Mutating a nanobody against a Streptomyces SUKH-4 immunity protein

The target was the SUKH-4 immunity protein of a Streptomyces toxin-antitoxin system: MIATLTKPEQLARHGRLISTFTLVAGPEPDRREAGGLAVSVPPRLLTEEFGRGRVVRFEDVDFPSALTHTPTRRFLSETGLPEEHALFHLHMDEVLPTLTEAHSAEPSYALPPDADRLIILGHLEDANTLLLNGETGTLLTWTPTDPTPHPLPADVSTLAFTLWLLHRDTLCA

The starting binder was this nanobody, numbered sequentially along its chain: DVQLQASGGGSVQAGGSLRLSCVASQNVSRFGYIGWYRQVPGSQRERVALISGSYTHAAGSVEGRFTISRDNAKNSIYLQMNNLKPEDSAVYYCRAFFGTSYWGQGTQVTVSS

This is the structural model for those sequences.
């Protein structure tokens, strides 16, 4: 978790996103009630908050072969993710590319060892990339200058719910 | 609610060319991703070519032979297919993707040896 690297009040708003993941999911979430993911997120929750045209849902044809985690595939197709938020924007240049696929023609930096199983979900304000492990469904942060992605206690449901929570908090503040 | 109508399929001998067209009921410049996909019976639908903004991408199996383009004035998306091979035979679908997917009806392409 990034919260341990600097004083909490000095963290950027995107640092608030990652530091909030643990509070949303807790250390041992009950995945049985959330369909194999950390948090139960009804699709209506997102569409009512962000607008129907601002929640992106994926189809089987969009999933790379590396995305084998069934609960994640189901979440992305049935619930989706917000396209934009102050702290996160969905990767829109390609549809769910692996890190290897996105980097194939421009090897200006070294890829991590599991790049062929790490999927680009989106981007944070501090130039961090939010990756998805296609096998386990866990999220990671990564930058091109970092040889090893940093695992997060989060999956796509954690991300979606945290974005919803923080969006409402911003509007109420 | 967006409707897409695909056309331009047909039969052609190997080495030939076809141009597929897809006409949208709304302005296609509003969509984030626009693409052509194909499906052979018994197989999953696969992406052939994609356009997003000024960026285009073609699948490795058709790279250098197929070109996707867009004409916003005609609300149209095109797939120029050159040097066709028998393995390109499939039903081709156009798709517009923005928050949700809109699919055209398929158009059959048949390439004979």
């Amino acid at each position: 978790m990034i919260a341990t690297l600097t004083k909490p009040e000095q963290l950027a708003r995107h640092g608030r996103l990652i530091s909030t993941f643990t509070l949303v999911a807790g250390p041992e979430p009950d995945r049985r009630e959330a369909g194999g993911l950390a948090v139960s997120v009804p699709p209506r929750l997102l569409t009512e908050e962000f607008g129907r045209g601002r929640v992106v849902r994926f189809e089987d044809v969009d999933f790379p072969s590396a995305l084998t985690h069934t609960p994640t595939r189901r979440f992305l197709s049935e619930t989706g993710l917000p396209e934009e938020h102050a702290l996160f924007h969905l990767h829109m240049d390609e549809v769910l590319p692996t890190l290897t696929e996105a980097h194939s023609a421009e090897p200006s930096y070294a890829l991590p060892p599991d790049a062929d199983r790490l999927i680009i979900l989106g981007h944070l304000e501090d130039a961090n990339t939010l990756l998805l492990n296609g096998e386990t469904g866990t999220l990671l942060t990564w930058t091109p200058t970092d040889p090893t992605p940093h695992p997060l206690p989060a999956d796509v449901s954690t991300l979606a719910f945290t974005l919803w929570l923080l969006h409402r908090d911003t509007l109420c503040a | 609610d967006v409707q897409l109508q695909a056309s331009g399929g047909g039969s052609v001998q190997a080495g030939g060319s076809l141009r597929l067209s897809c006409v949208a009921s709304q302005n296609v410049s509003r969509f984030g991703y626009i693409g052509w996909y194909r499906q052979v019976p018994g197989s999953q639908r696969e992406r052939v070519a994609l356009i997003s903004g000024s960026y285009t991408h073609a699948a490795g199996s058709v790279e250098g032979r197929f070109t996707i383009s867009r004409d916003n004035a005609k609300n149209s998306i095109y797939l120029q297919m050159n040097n066709l091979k028998p393995e390109d035979s499939a039903v081709y679908y156009c798709r517009a993707f923005f928050g949700t997917s809109y699919w055209g009806q398929g158009t059959q392409v048949t390439v004979s040896s």

All structures and binding effects described here were inferred by computation, and none was measured.

The first mutant changed the binder's CDR3 loop: F to Y at position 97, F to H at 98 and S to I at 101. F97 had rested against target V56 and R57, F98 had grazed target G53 and E83, and S101 had hydrogen-bonded to target E59. With these mutations present, the binder's hold was predicted to loosen greatly. No reliable pose emerged, though isoleucine could not have kept serine's hydrogen bond. The starting design remained the baseline.

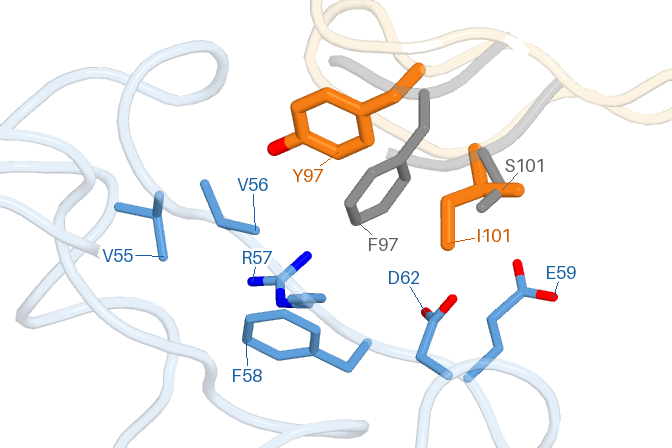
F to Y at 97 and S to I at 101, overlaid on the baseline pose, with old side chains gray, new ones orange and target residues, including V56, R57 and E59, blue. These views use one predicted model apiece and draw its polar contacts as dashes; the text goes by what most predictions agree on, which may be fewer bonds.

Next came Y to F at position 33 in CDR1 and S to T at 52 in CDR2. Y33 had hydrogen-bonded to the target's H91 backbone and touched its M92, E94 and V95, while S52 had brushed target M92 and D93. Carrying both mutations, the binder was predicted to bind worse than the baseline. Its placement was uncertain, but losing the tyrosine hydroxyl may have contributed.

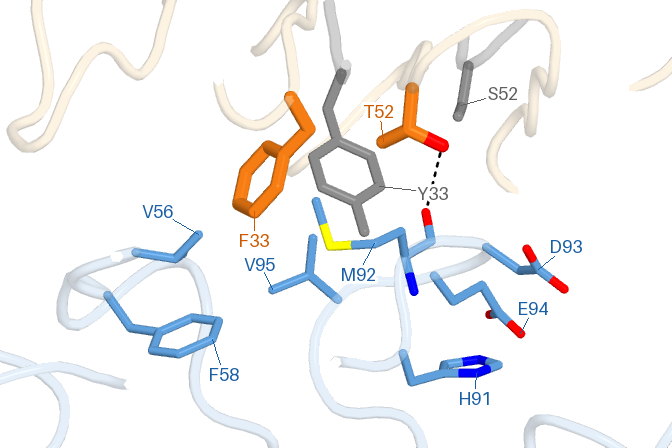
Y to F at 33 and S to T at 52, near target H91 through V95.

Consider Y to S at position 33, S to D at 52 and G to W at 99. The first two sites faced the target's M92 loop, and G99 in CDR3 had bonded backbone to backbone with target R57. Modelled binding worsened sharply, and no dependable pose was found. Closely paired backbones may have left no room for tryptophan.

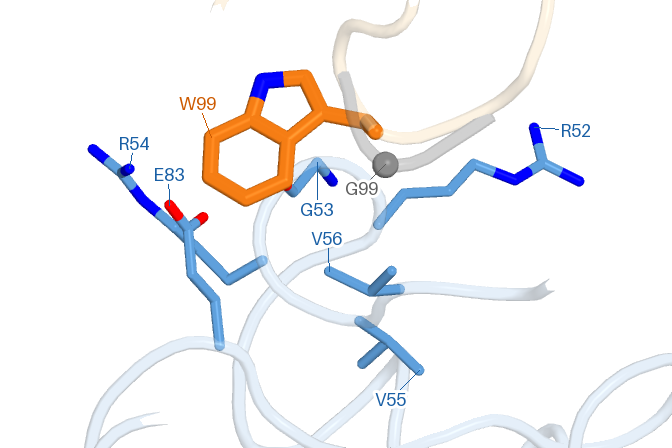
G to W at 99, overlaid on the baseline pose, near target R52 through V56.

Another mutant combined R to Q at position 95 in CDR3 with G to A at 99. R95 had formed a salt bridge with target D62, and G99 had held the backbone of target R57. When these went into the binder, predicted affinity fell steeply. The pose was unresolved, so the lost charge, the added methyl group or both could have been responsible.

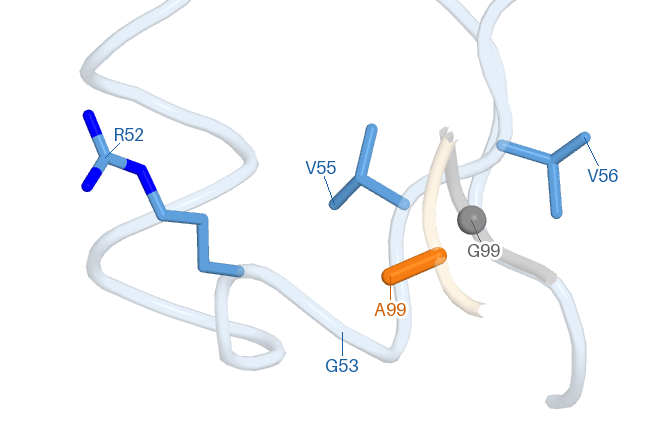
G to A at 99, overlaid on the baseline pose, near target G53, V55 and V56.

In CDR1, V to I at position 28 accompanied Y to F at 33. V28 had made no lasting contact, whereas Y33 had bonded to target H91. This pair underperformed the baseline in predicted binding and could not be placed reliably. Two setbacks now shared F33, casting suspicion on it without isolating it.

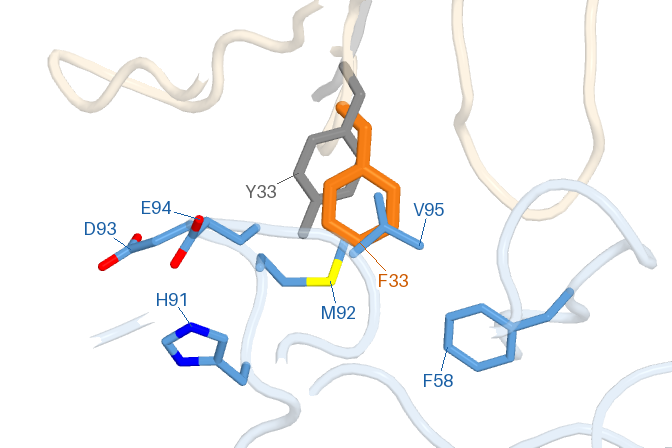
Y to F at 33, beside target H91, M92 and V95.

The next mutations were F to S at position 97 and F to H at 98, replacing one ring lying against target V56 and R57 and another skimming target G53 and E83. With both in place, the computed grip weakened greatly. No clear pose resulted, but small, polar serine was plausibly a poor replacement against a valine.

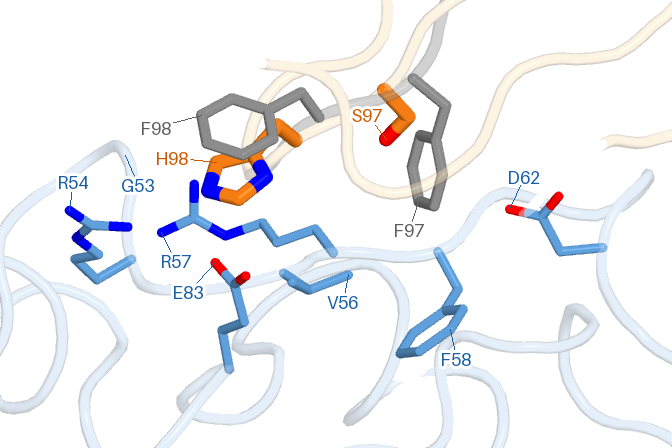
F to S at 97 and F to H at 98, near target G53, V56 and R57.

Then came G to S at position 32 in CDR1, with F to Y at 98 and T to G at 100 in CDR3. G32 and T100 had lacked steady partners, and F98 had only grazed the target. Carrying this trio, the binder was greatly improved in predicted binding and became the baseline.

S32 hydrogen-bonded to target E83, Y98 settled against target G53, and G100 lightly touched target V55 and R57. Binder G99 gained a second backbone bond, to target G53, and S101 leaned on target E59, although F97 left target R57. The added hydrogen bonds probably helped, but no single mutation could claim the credit.

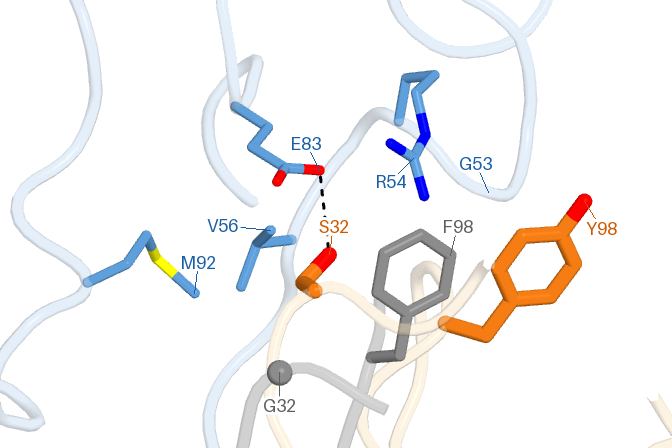
G to S at 32 and F to Y at 98, near target G53 and E83.

Take next F to Q at position 97 and G to V at 99. F97 had covered target V56, and G99 had paired with the backbone of target G53 and R57. Predicted binding deteriorated severely, leaving no trustworthy pose. Branched valine may have crowded the backbone pairing, while glutamine offered less nonpolar surface.

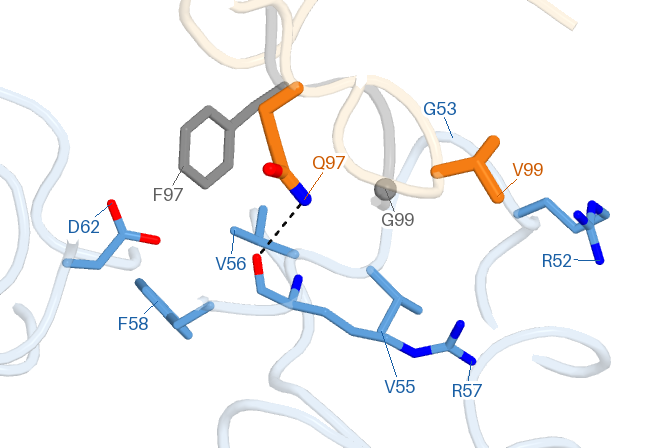
F to Q at 97 and G to V at 99, near target G53, V56 and R57.

Another pair was F to L at position 97 and Y to R at 98, whose rings had touched target V56 and G53, respectively. When these went in, predicted affinity held about level, and the baseline was kept. L97 and R98 retained the same partners, suggesting that neither contact strictly required an aromatic ring.

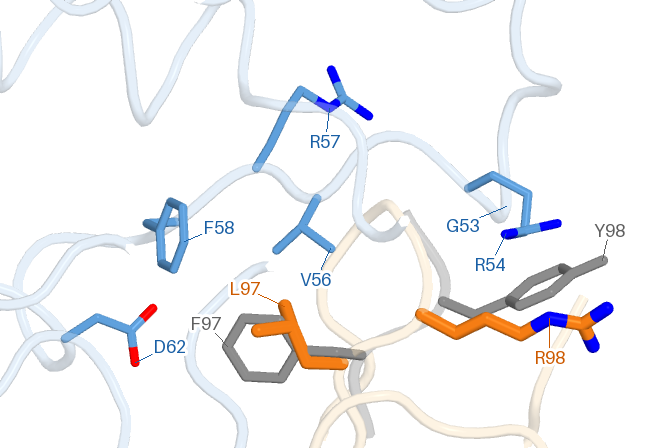
F to L at 97 and Y to R at 98, near target G53 and V56.

The following mutant joined V to I at position 28, Y to P at 33 and G to D at 99. V28 had no stable partner, Y33 had lain against target M92 and V95, and G99 had made its two backbone bonds. The set fell far below the baseline in computed binding.

I28 still lacked a partner, and P33 kept only target M92. D99 formed a salt bridge with target R52, but both backbone bonds vanished. Binder F97 met target D62, and binder R30 approached the like-charged target R54. Apparently one salt bridge could not repay the lost contacts and possible repulsion.

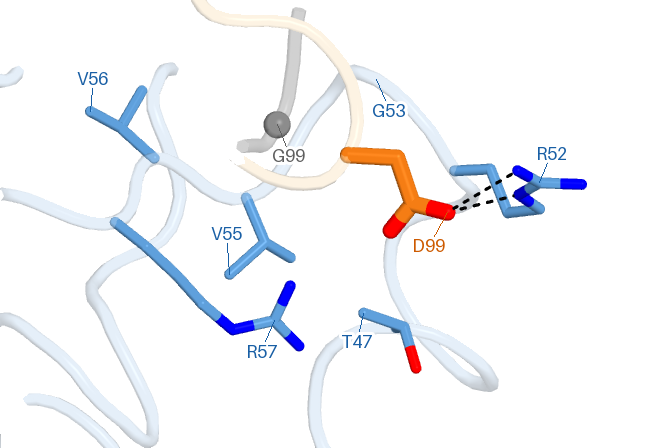
G to D at 99, near target R52, G53 and R57.

S to K at position 32 was then paired with R to N at 95. S32 had bonded to target E83, and R95 had made salt bridges with target E59 and D62 in this baseline. Given these mutations, the binder's hold was expected to slacken drastically. The pose was uncertain, but asparagine could not replace arginine's charge, and lysine may have been too long for serine's place.

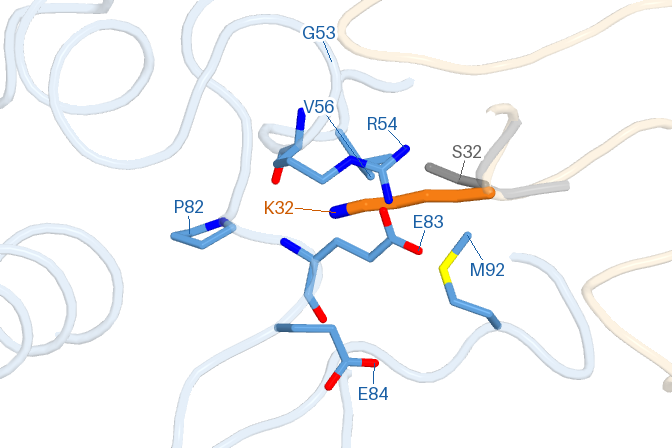
S to K at 32, overlaid on the baseline pose, near target E83 and E84.

Next were Y to L at position 98 and G to D at 100. Y98 had rested on target G53, and G100 had skimmed target V55 and R57. Carrying these, the binder improved in predicted binding and became the baseline. D100 formed salt bridges with target R52 and R57, while L98 only brushed target G53. Binder F97 gained target M92, and S101 stopped leaning on target E59. An acid between two arginines was the likeliest source of the gain.

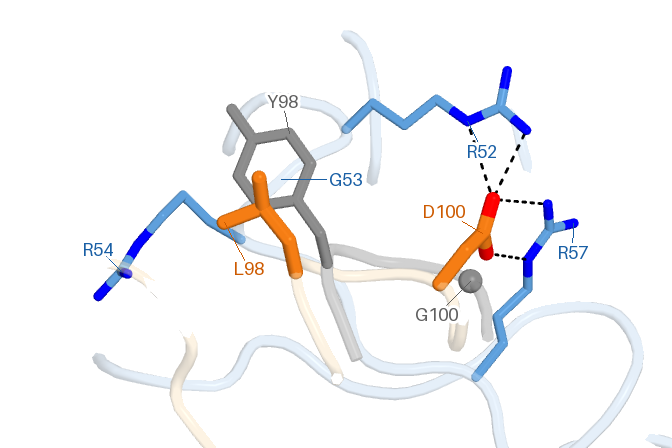
Y to L at 98 and G to D at 100, near target R52, G53 and R57.

Consider now F to Y at position 97 and D to G at 100. F97 had contacted target V56 and M92, and D100 had engaged both arginines. Modelled binding became far worse. Y97 touched target V56 and R57 and hydrogen-bonded to the latter's backbone, but G100 had no steady contact, G99 lost both backbone bonds and Y33 left target V95. Since an earlier baseline had accommodated G100, the new hydroxyl may have displaced the loop, compounding the lost charge.

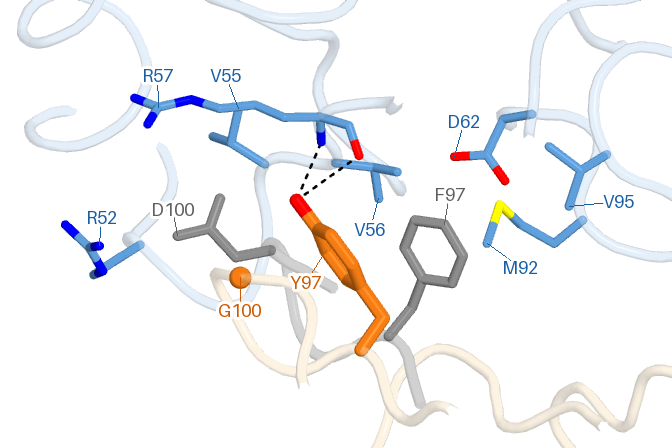
F to Y at 97 and D to G at 100, near target R52, V56 and R57.

Y to R at position 33 came with L to Y at 98. Y33 had lain against target M92 and V95, and L98 had scarcely reached target G53. When both were introduced, predicted affinity rose, making this the baseline.

R33 kept target M92, and Y98 restored fuller contact with target G53. Binder R30 gained a backbone hydrogen bond with target R54, and F97 traded target V56 for V95. Binder S52 lost a bond to the target's M92 backbone, and R95 its bridge to target E59. Better packing at 98, or arginine's charge near an acidic target loop, may have helped, but these mixed changes gave no clear explanation.

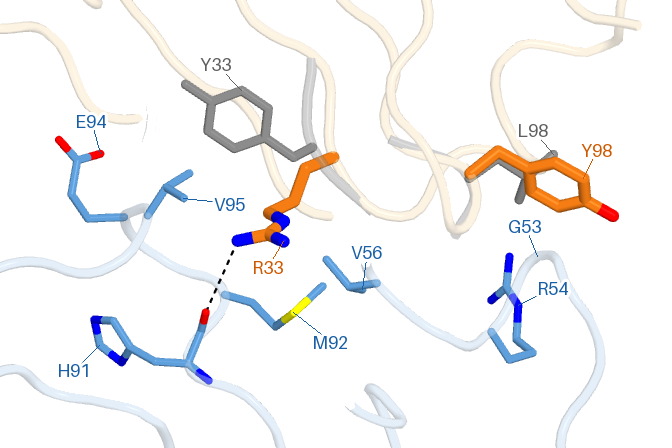
Y to R at 33 and L to Y at 98, near target G53, M92 and E94.

In CDR2, S to N at position 52 accompanied S to Y at 54. S52 had touched target M92, while S54 had no lasting partner. The pair roughly matched the baseline in predicted binding and was not kept. N52 hydrogen-bonded to the target's M92 backbone and D93, and Y54 found no partner. The new bonds perhaps only replaced bonds to water.

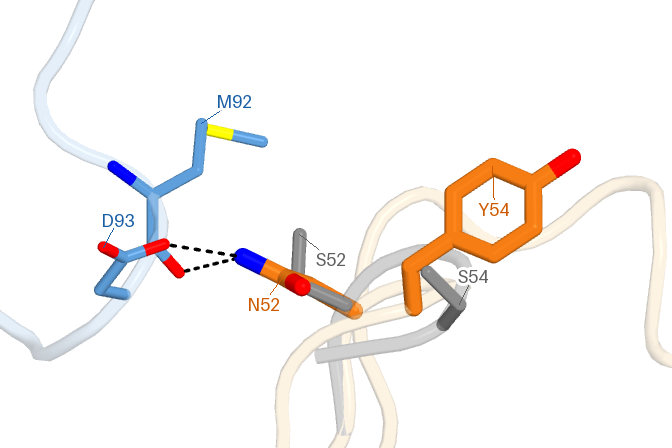
S to N at 52 and S to Y at 54, near target M92 and D93.

The best design carried G to S at position 32, Y to R at 33, F to Y at 98 and T to D at 100. Its interface was modelled with confidence, and it was predicted to bind far better than the start: DVQLQASGGGSVQAGGSLRLSCVASQNVSRFSRIGWYRQVPGSQRERVALISGSYTHAAGSVEGRFTISRDNAKNSIYLQMNNLKPEDSAVYYCRAFYGDSYWGQGTQVTVSS

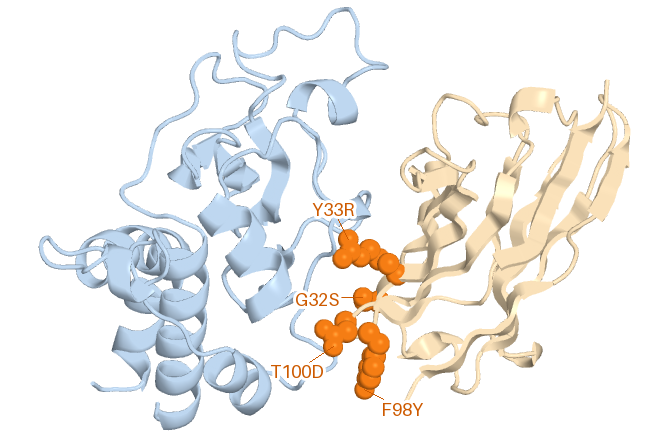
The final complex, with the target pale blue, the binder pale orange and side chains that differ from the start as orange spheres.

Against this target, the predictions favored a CDR3 with glycine at 99, pairing with the backbone of target G53 and R57, flanked by complementary charges: arginine at 95 for target D62 and aspartate at 100 for target R57. Position 97 suited a nonpolar phenylalanine or leucine, while 98 was more permissive, with tyrosine lying well against target G53. In CDR1 they favored a small hydrogen-bond donor at 32 for target E83, and arginine or tyrosine at 33 against target M92. Framework Y37 and W103, never varied, covered target V61.

The predictions disfavored mutants that replaced binder G99, neutralized R95, put a polar group at 97 or lysine at 32, or placed phenylalanine, serine or proline at 33. Because each mutation came with others, the safest lessons were those that recurred: keep 99 glycine, 97 nonpolar and 95 positively charged.